User: The target is 5-formyltetrahydrofolate cyclo-ligase from Paucilactobacillus: MLLTKKEARQKIIESLIKVKPAEKQQAENSLYCQLFQTRMWHDAAVVAVTVSQAIEINTEPIIKQAHRENKVVCIPRTLPSWQMEFVELNAQTTLKKTDHQLLEPVGGNVFSADEINLIVVPGVSYTTDGYRLGFGGGYYDRYLASYAGDTISLALPEQQNTEINWPIKQYDIKIKQILVATEED
The starting design is a 71-residue minibinder: MKTALELLEEKAREIRKEYPGRADASIVVAGDGELYLVVSLDDDSEDISENILYFVRMEDGKVKVKPLMFP

Computed backbone of the complex, before any changes:
Amino acid sequence: MLLTKKEARQKIIESLIKVKPAEKQQAENSLYCQLFQTRMWHDAAVVAVTVSQAIEINTEPIIKQAHRENKVVCIPRTLPSWQMEFVELNAQTTLKKTDHQLLEPVGGNVFSADEINLIVVPGVSYTTDGYRLGFGGGYYDRYLASYAGDTISLALPEQQNTEINWPIKQYDIKIKQILVATEED
Amino acid sequence: MKTALELLEEKAREIRKEYPGRADASIVVAGDGELYLVVSLDDDSEDISENILYFVRMEDGKVKVKPLMFP
């Protein structure tokens, strides 16, 4: 069923809101295990990841594991004109909540795109061949256009529903690998 | 005394009035049993990204609108 991007986002977000907490946790645990076993994860010294909220996959275990492995973790900070940068997250980092409920670093060490080995890219939905439907702000779409490193996304079953399709445009960025939660960890 | 559903319906009407013809709003029962109002606004501009999503729920007995922004 082909929908507009707005229609697809709303439909999938509503289904994500309905996921029961225990089911979400089990799916997340499957995804963490898969992520930590990838070559992209093993090889990355610098990993960018969101500070998750609401319906997103919980990224706290990803951040903790990266720090246990002595990787550098970067988190996003929004900039004017729908741009963003990645700032190191460490023990000295101060976080501030924006008017839009984002936790963002105050100050800190900015990492350039060529310094970041792996980005764990958030999204609403993913095609089976790796195209991403974002949340509508365009921040990752703009950032990824000039990023040449590794990209990986973590998908609940609701986020790769082959019955819900949206238009793919010429310059939409393809995620290198999509991990999908399974019942059989 | 108004129910949570009535408060969220009032908020939905307020949003539709503020953005006439441009707001899709639905009330969803979450997996934890709470009520949420999901709002999606049409972007009137080709240059502006916004399908803006709003998340509305009860906090401290008040209906609060929390815009959901994910980079």
């Amino acid at each position: 069923m082909l929908l507009t991007k707005k229609e697809a986002r709303q439909k999938i977000i509503e289904s994500l809101i309905k996921v029961k907490p225990a089911e979400k946790q089990q799916a997340e645990n499957s995804l963490y295990c898969q992520l930590f076993q990838t070559r992209m994860w093993h090889d990355a010294a610098v990993v960018a990841v969101t500070v998750s909220q609401a319906i997103e996959i919980n990224t706290e275990p990803i951040i903790k594991q990266a720090h246990r492995e002595n990787k550098v973790v970067c988190i996003p900070r929004t900039l004017p004109s729908w741009q963003m940068e990645f700032v190191e997250l460490n023990a000295q980092t101060t976080l501030k909540k924006t008017d839009h409920q984002l936790l963002e670093p105050v100050g800190g060490n900015v990492f350039s795109a060529d310094e970041i080995n792996l980005i764990v890219v958030p999204g609403v939905s993913y095609t089976t061949d790796g195209y991403r439907l974002g949340f509508g702000g365009g921040y990752y779409d703009r950032y990824l256009a000039s990023y040449a490193g590794d990209t990986i996304s973590l998908a609940l079953p609701e986020q790769q529903n082959t019955e819900i399709n949206w238009p793919i445009k010429q310059y939409d960025i393809k995620i290198k690998q999509i991990l999908v939660a399974t019942e059989e960890d | 005394m108004k129910t949570a559903l009535e408060l969220l319906e009032e908020k939905a009407r307020e949003i539709r009035k503020e953005y006439p013809g441009r707001a899709d709003a639905s009330i969803v029962v979450a997996g934890d049993g709470e009520l949420y109002l999901v709002v999606s606004l049409d972007d009137d501009s080709e240059d502006i990204s916004e399908n803006i999503l709003y998340f509305v729920r009860m906090e401290d007995g008040k209906v609060k609108v929390k815009p959901l922004m994910f980079p």

Where do they meet?

Model: The binder's strands lie against a target helix bearing K6, E14 and I17, while its tail reaches target H100, L102, F135 and Y139. All structures and outcomes here come from computation, with no affinity measured.

User: Binder loop residue D32 touches target P21. Is D32E predicted to bind more tightly than the starting design?

Model: No, less tightly. The longer acid still touches P21, but binder A30 loses target I17, which may explain the drop. D32 stays.

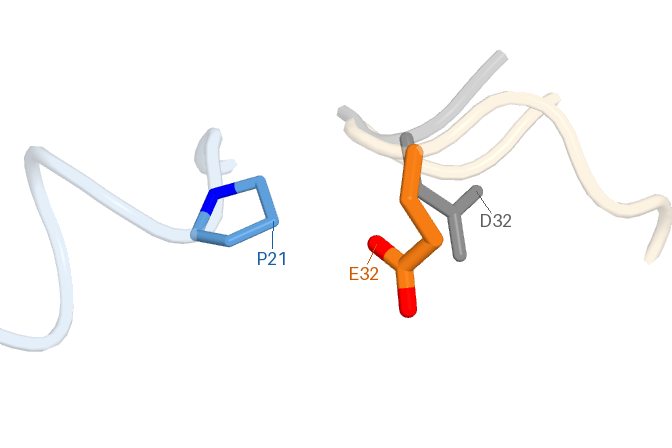
D32E beside target P21, with the old side chain gray, the new one orange and target residues blue, as in every close-up. Throughout, dashed lines are the polar contacts of just the one model drawn; the discussion ignores those that don't recur across predictions.

User: The binder's last residue, P71, rests against target L102 and Y139. Is the predicted effect of P71L enhancing, neutral or detrimental?

Model: Enhancing. Leucine keeps those partners and adds target P76 and Y140, probably filling this hydrophobic pocket more fully. This variant becomes the working design.

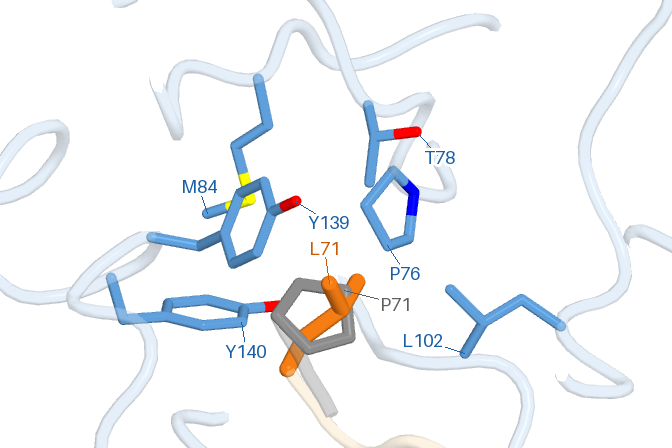
P71L among target P76, L102, Y139 and Y140.

User: S26, in the binder's first strand, hydrogen-bonds to target Q10 and E14. What is the expected outcome of S26I?

Model: Probably unchanged binding. Isoleucine lies against E14 without the hydrogen bonds, suggesting they are dispensable. Serine stays.

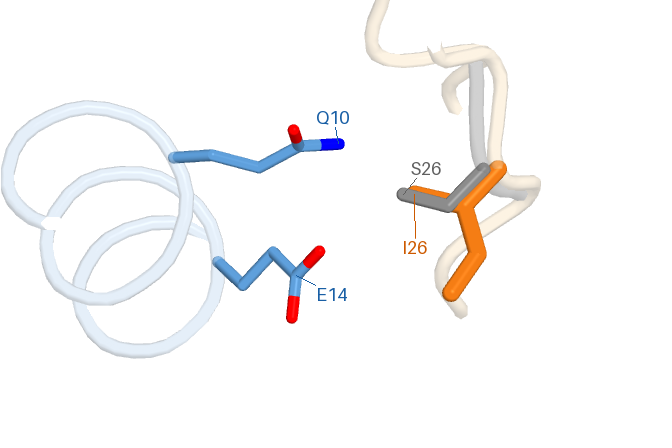
S26I beside target Q10 and E14.

User: A30, further along that strand, touches target I17. Is A30I predicted to harm or help the complex?

Model: Harm it, greatly. Isoleucine still meets I17, but binder G31 loses its backbone hydrogen bond to that residue, and binder L53 loses contact too. The branched side chain likely holds the strand off the helix. Alanine stays.

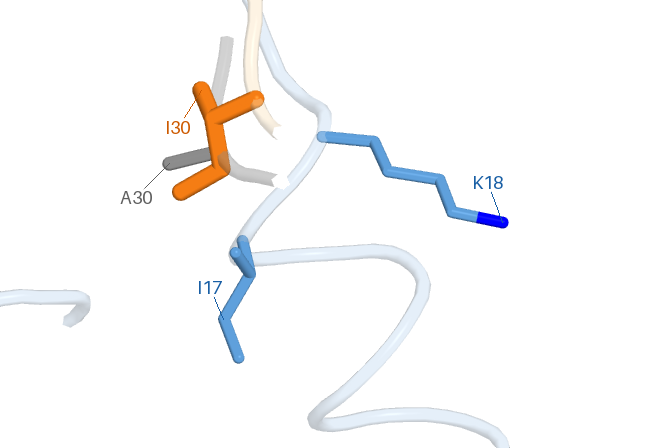
A30I beside target I17 and K18.

User: Binder L71 sits among target P76, L102, Y139 and Y140. Suppose L71S were present. Would the model give a poorer binder?

Model: Yes, a poorer one. Serine touches target T50 and hydrogen-bonds to target E56, but gives up the pocket contacts. The polar bonds apparently cannot replace hydrophobic burial, so leucine stays.

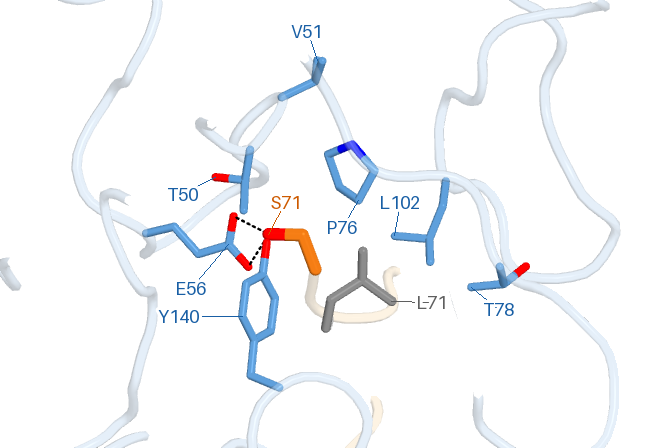
L71S with target T50, E56, P76, L102 and Y140.

User: M69, in the binder's tail, lies against target H100, and its backbone hydrogen-bonds to H100 and target Q53. Is M69K predicted to bind more tightly than the working design?

Model: Yes, more tightly. Lysine makes the same contacts, so they do not explain the gain. M69K joins the working design.

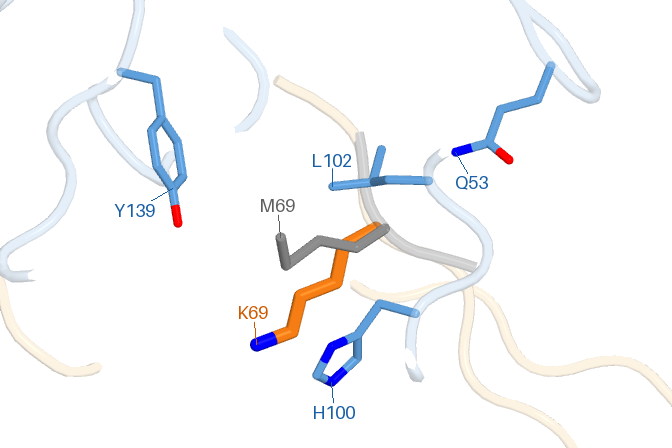
M69K near target Q53 and H100.

User: Y36, in the binder's second strand, contacts target I17. How would you classify the predicted effect of Y36W?

Model: Neutral. Tryptophan keeps I17 and also reaches target A54, but the larger ring seems to add little. The working design is unchanged.

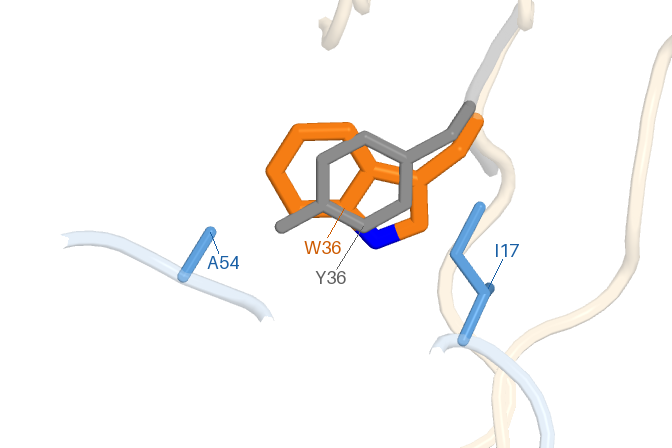
Y36W with target I17 and A54.

User: Binder Y36 meets target I17, third-strand S49 only grazes target R9, G136 and G137, and fourth-strand P67 touches target H100. What is expected from Y36W+S49T+P67G?

Model: Probably improved binding. W36 keeps I17, T49 contacts target K6 and forms a backbone hydrogen bond with G136, and G67 scarcely reaches the target. Threonine's preference for strands may help. Since Y36W alone is neutral, the gain likely involves the other replacements, but neither is isolated. All three enter the working design.

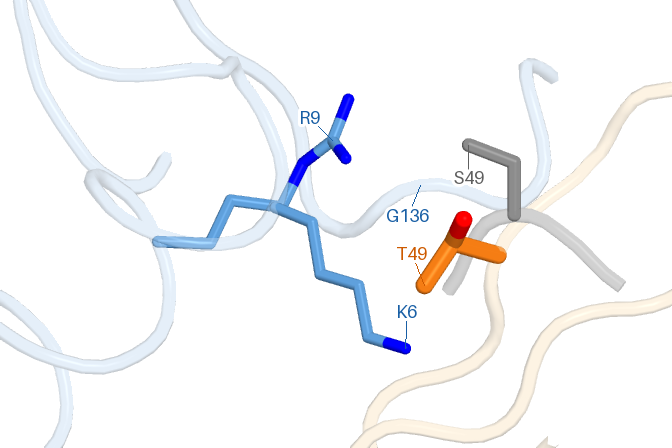
S49T with target K6, R9 and G136.

User: Binder S26 now hydrogen-bonds to target E14. Is S26Y predicted to be harmful or helpful?

Model: Neither; roughly neutral. Tyrosine bonds to the backbone of target Q10 instead. As with isoleucine, the position appears tolerant. Serine stays.

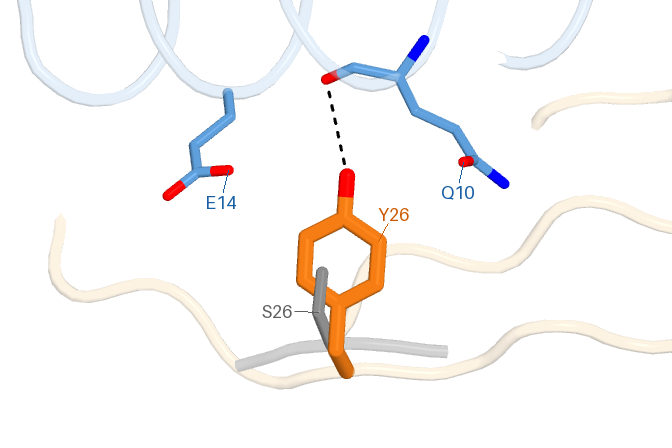
S26Y beside target Q10 and E14.

User: L68, in the binder's fourth strand, touches target Q101. With L68I, would you expect a poorer binder?

Model: No, about as good as before. Isoleucine keeps Q101 and adds target Q53, probably too similar a side chain to matter against these polar residues. Leucine stays.

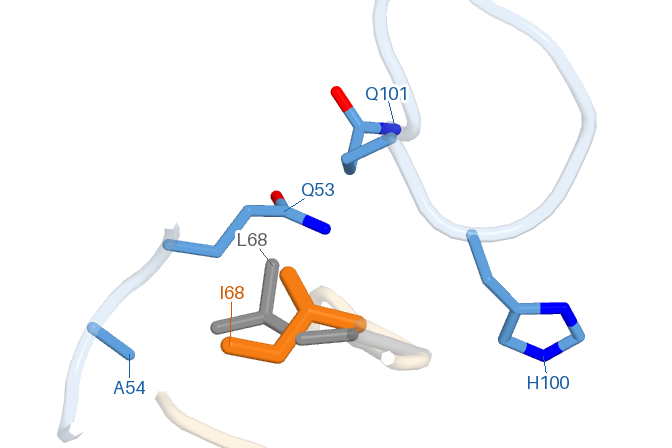
L68I near target Q53 and Q101.

User: Binder S26 bonds to target E14, third-strand I52 brushes target H100, and G67 skims target D99, H100 and Q101. Is S26A+I52M+G67A predicted to bind more tightly than the working design?

Model: No, less tightly. A26 loses the hydrogen bond, while M52 and A67 remain marginal. Other variants shed the E14 bond harmlessly, so the contacts offer no clear cause. None of these replacements is kept.

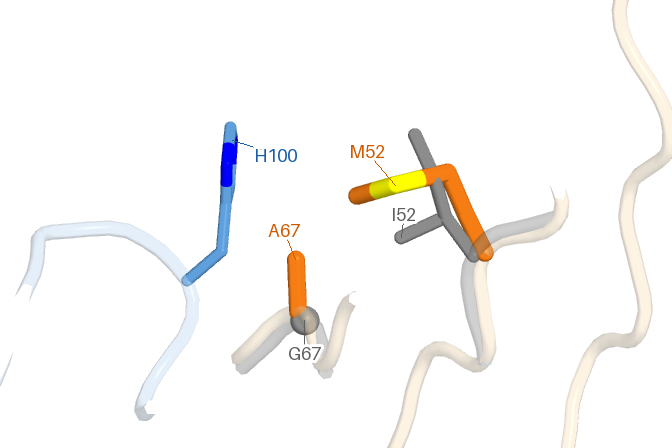
G67A and I52M near target H100.

User: E50, in the binder's third strand, lies against target W82. Is E50I computed to be enhancing, neutral or detrimental?

Model: Neutral. Isoleucine also meets W82, suggesting that the ring accepts either side chain's carbon atoms. Glutamate stays.

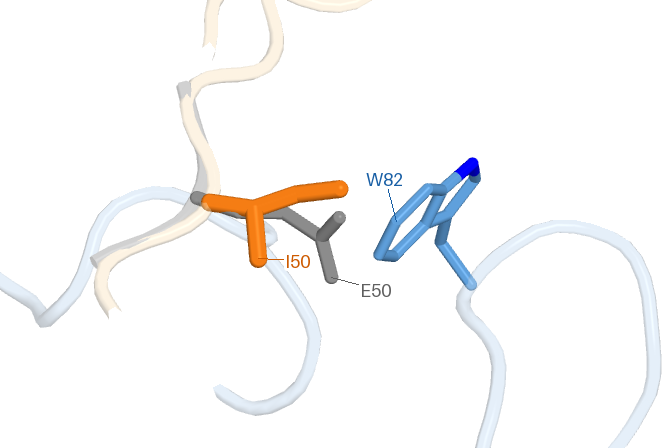
E50I beside target W82.

User: Binder W36 touches target I17, E50 touches target W82, and G67 lies at the edge of target D99, H100 and Q101. What is the expected outcome of W36M+E50L+G67Y?

Model: Probably much diminished binding. M36 keeps I17, L50 leaves W82, and Y67 gains no real contact. Binder A30 and D32 also lose target I17 and P21. A loosened hold on the helix may be responsible, though no single replacement can be blamed. The variant is dropped.

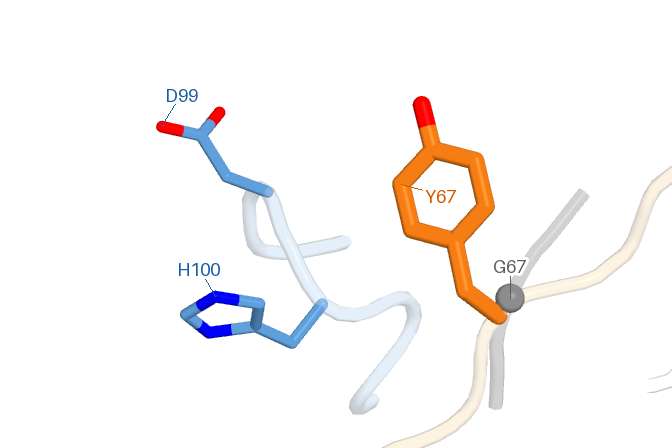
G67Y near target D99 and H100.

User: E46, in a binder loop, hardly reaches target W82. Is E46W predicted to harm or help?

Model: Neither. Tryptophan settles against target S81 and W82, while binder D42 loses some contact with target K6, perhaps offsetting any gain. Glutamate stays.

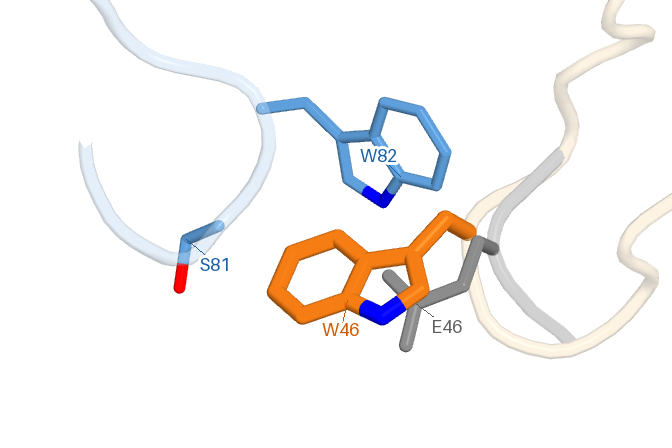
E46W with target S81 and W82.

User: Binder G31, T49 and K69 make backbone hydrogen bonds to target I17, G136, and Q53 and H100, respectively. T49 also touches target K6. Suppose G31R+T49L+K69Q were present. Would the predicted binder be poorer?

Model: Yes, far poorer. The binder shifts and those bonds disappear. R31 now meets target K20, L49 meets W82, and Q69 meets E56 and F135. Losing the backbone anchors plausibly matters, but the replacements' effects cannot be separated. None is kept.

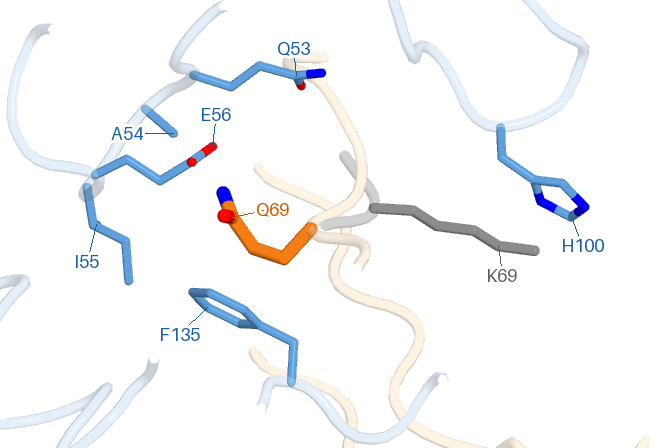
K69Q with target Q53, E56, H100 and F135.

User: Binder V28, in the first strand, contacts target E14, I17 and K18. Fourth-strand K66 grazes target Q101, and tail residue F70 contacts target Q53, I55, E56 and F135. Is V28A+K66L+F70Y predicted to bind more tightly than the working design?

Model: No, far less tightly. In a shifted pose, A28 nearly loses the helix, L66 meets target Q53 and A54, and Y70 moves to target T78, L102, G137 and Y139. These new contacts apparently cannot repay the lost packing, though which replacement drives the shift is unclear. The variant is dropped.

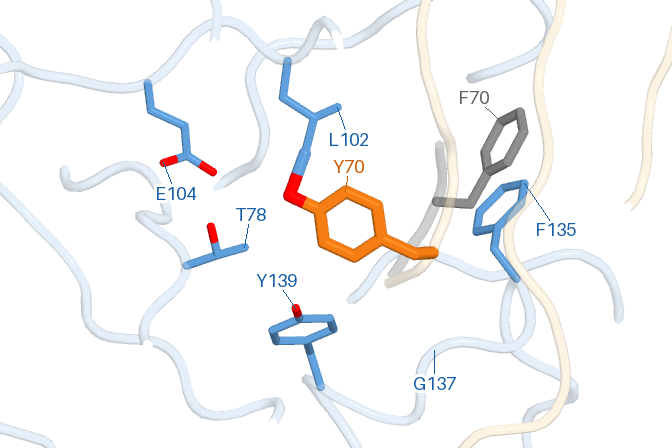
F70Y, with the old binder laid onto the new pose, near target T78, L102, F135, G137 and Y139.

User: Which design is best overall?

Model: The one carrying Y36W+S49T+P67G+M69K+P71L. It is predicted to bind far better than the start, with a confidently modelled interface.

Its sequence is: MKTALELLEEKAREIRKEYPGRADASIVVAGDGELWLVVSLDDDSEDITENILYFVRMEDGKVKVKGLKFL

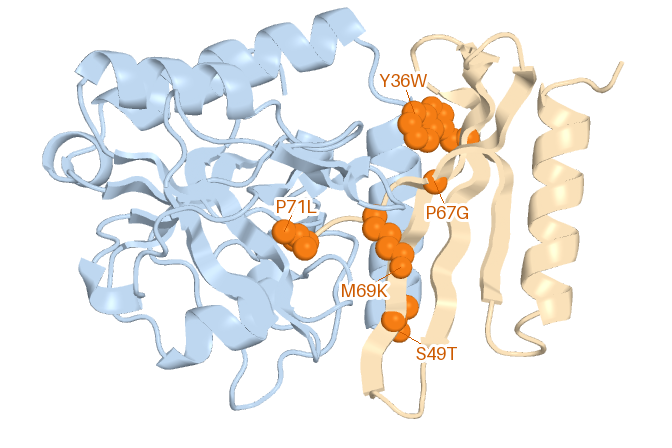
The final complex, with the target pale blue, the binder pale orange and side chains that differ from the start as orange spheres.

User: What does this target want from a binder?

Model: The predictions favor a close fit around target I17, using binder V28, a small A30, an aromatic residue at 36 and L53, with D32 preferred to glutamate alongside. In the tail, they favor leucine at 71 for the pocket of target P76, L102, Y139 and Y140, and lysine over methionine at 69, while F70 covers target I55 and F135.

The best model also has salt bridges from binder D24 and D42 to target K6, and backbone hydrogen bonds from binder G31, T49 and K69. Support for T49 and G67 comes only from a combined variant.

Binder positions 26, 46, 50 and 68 tolerate the single replacements tried, without predicted gain. The predictions argue against bulk at 30, a small polar residue at 71, and combinations that pull the binder off the helix or its backbone anchors.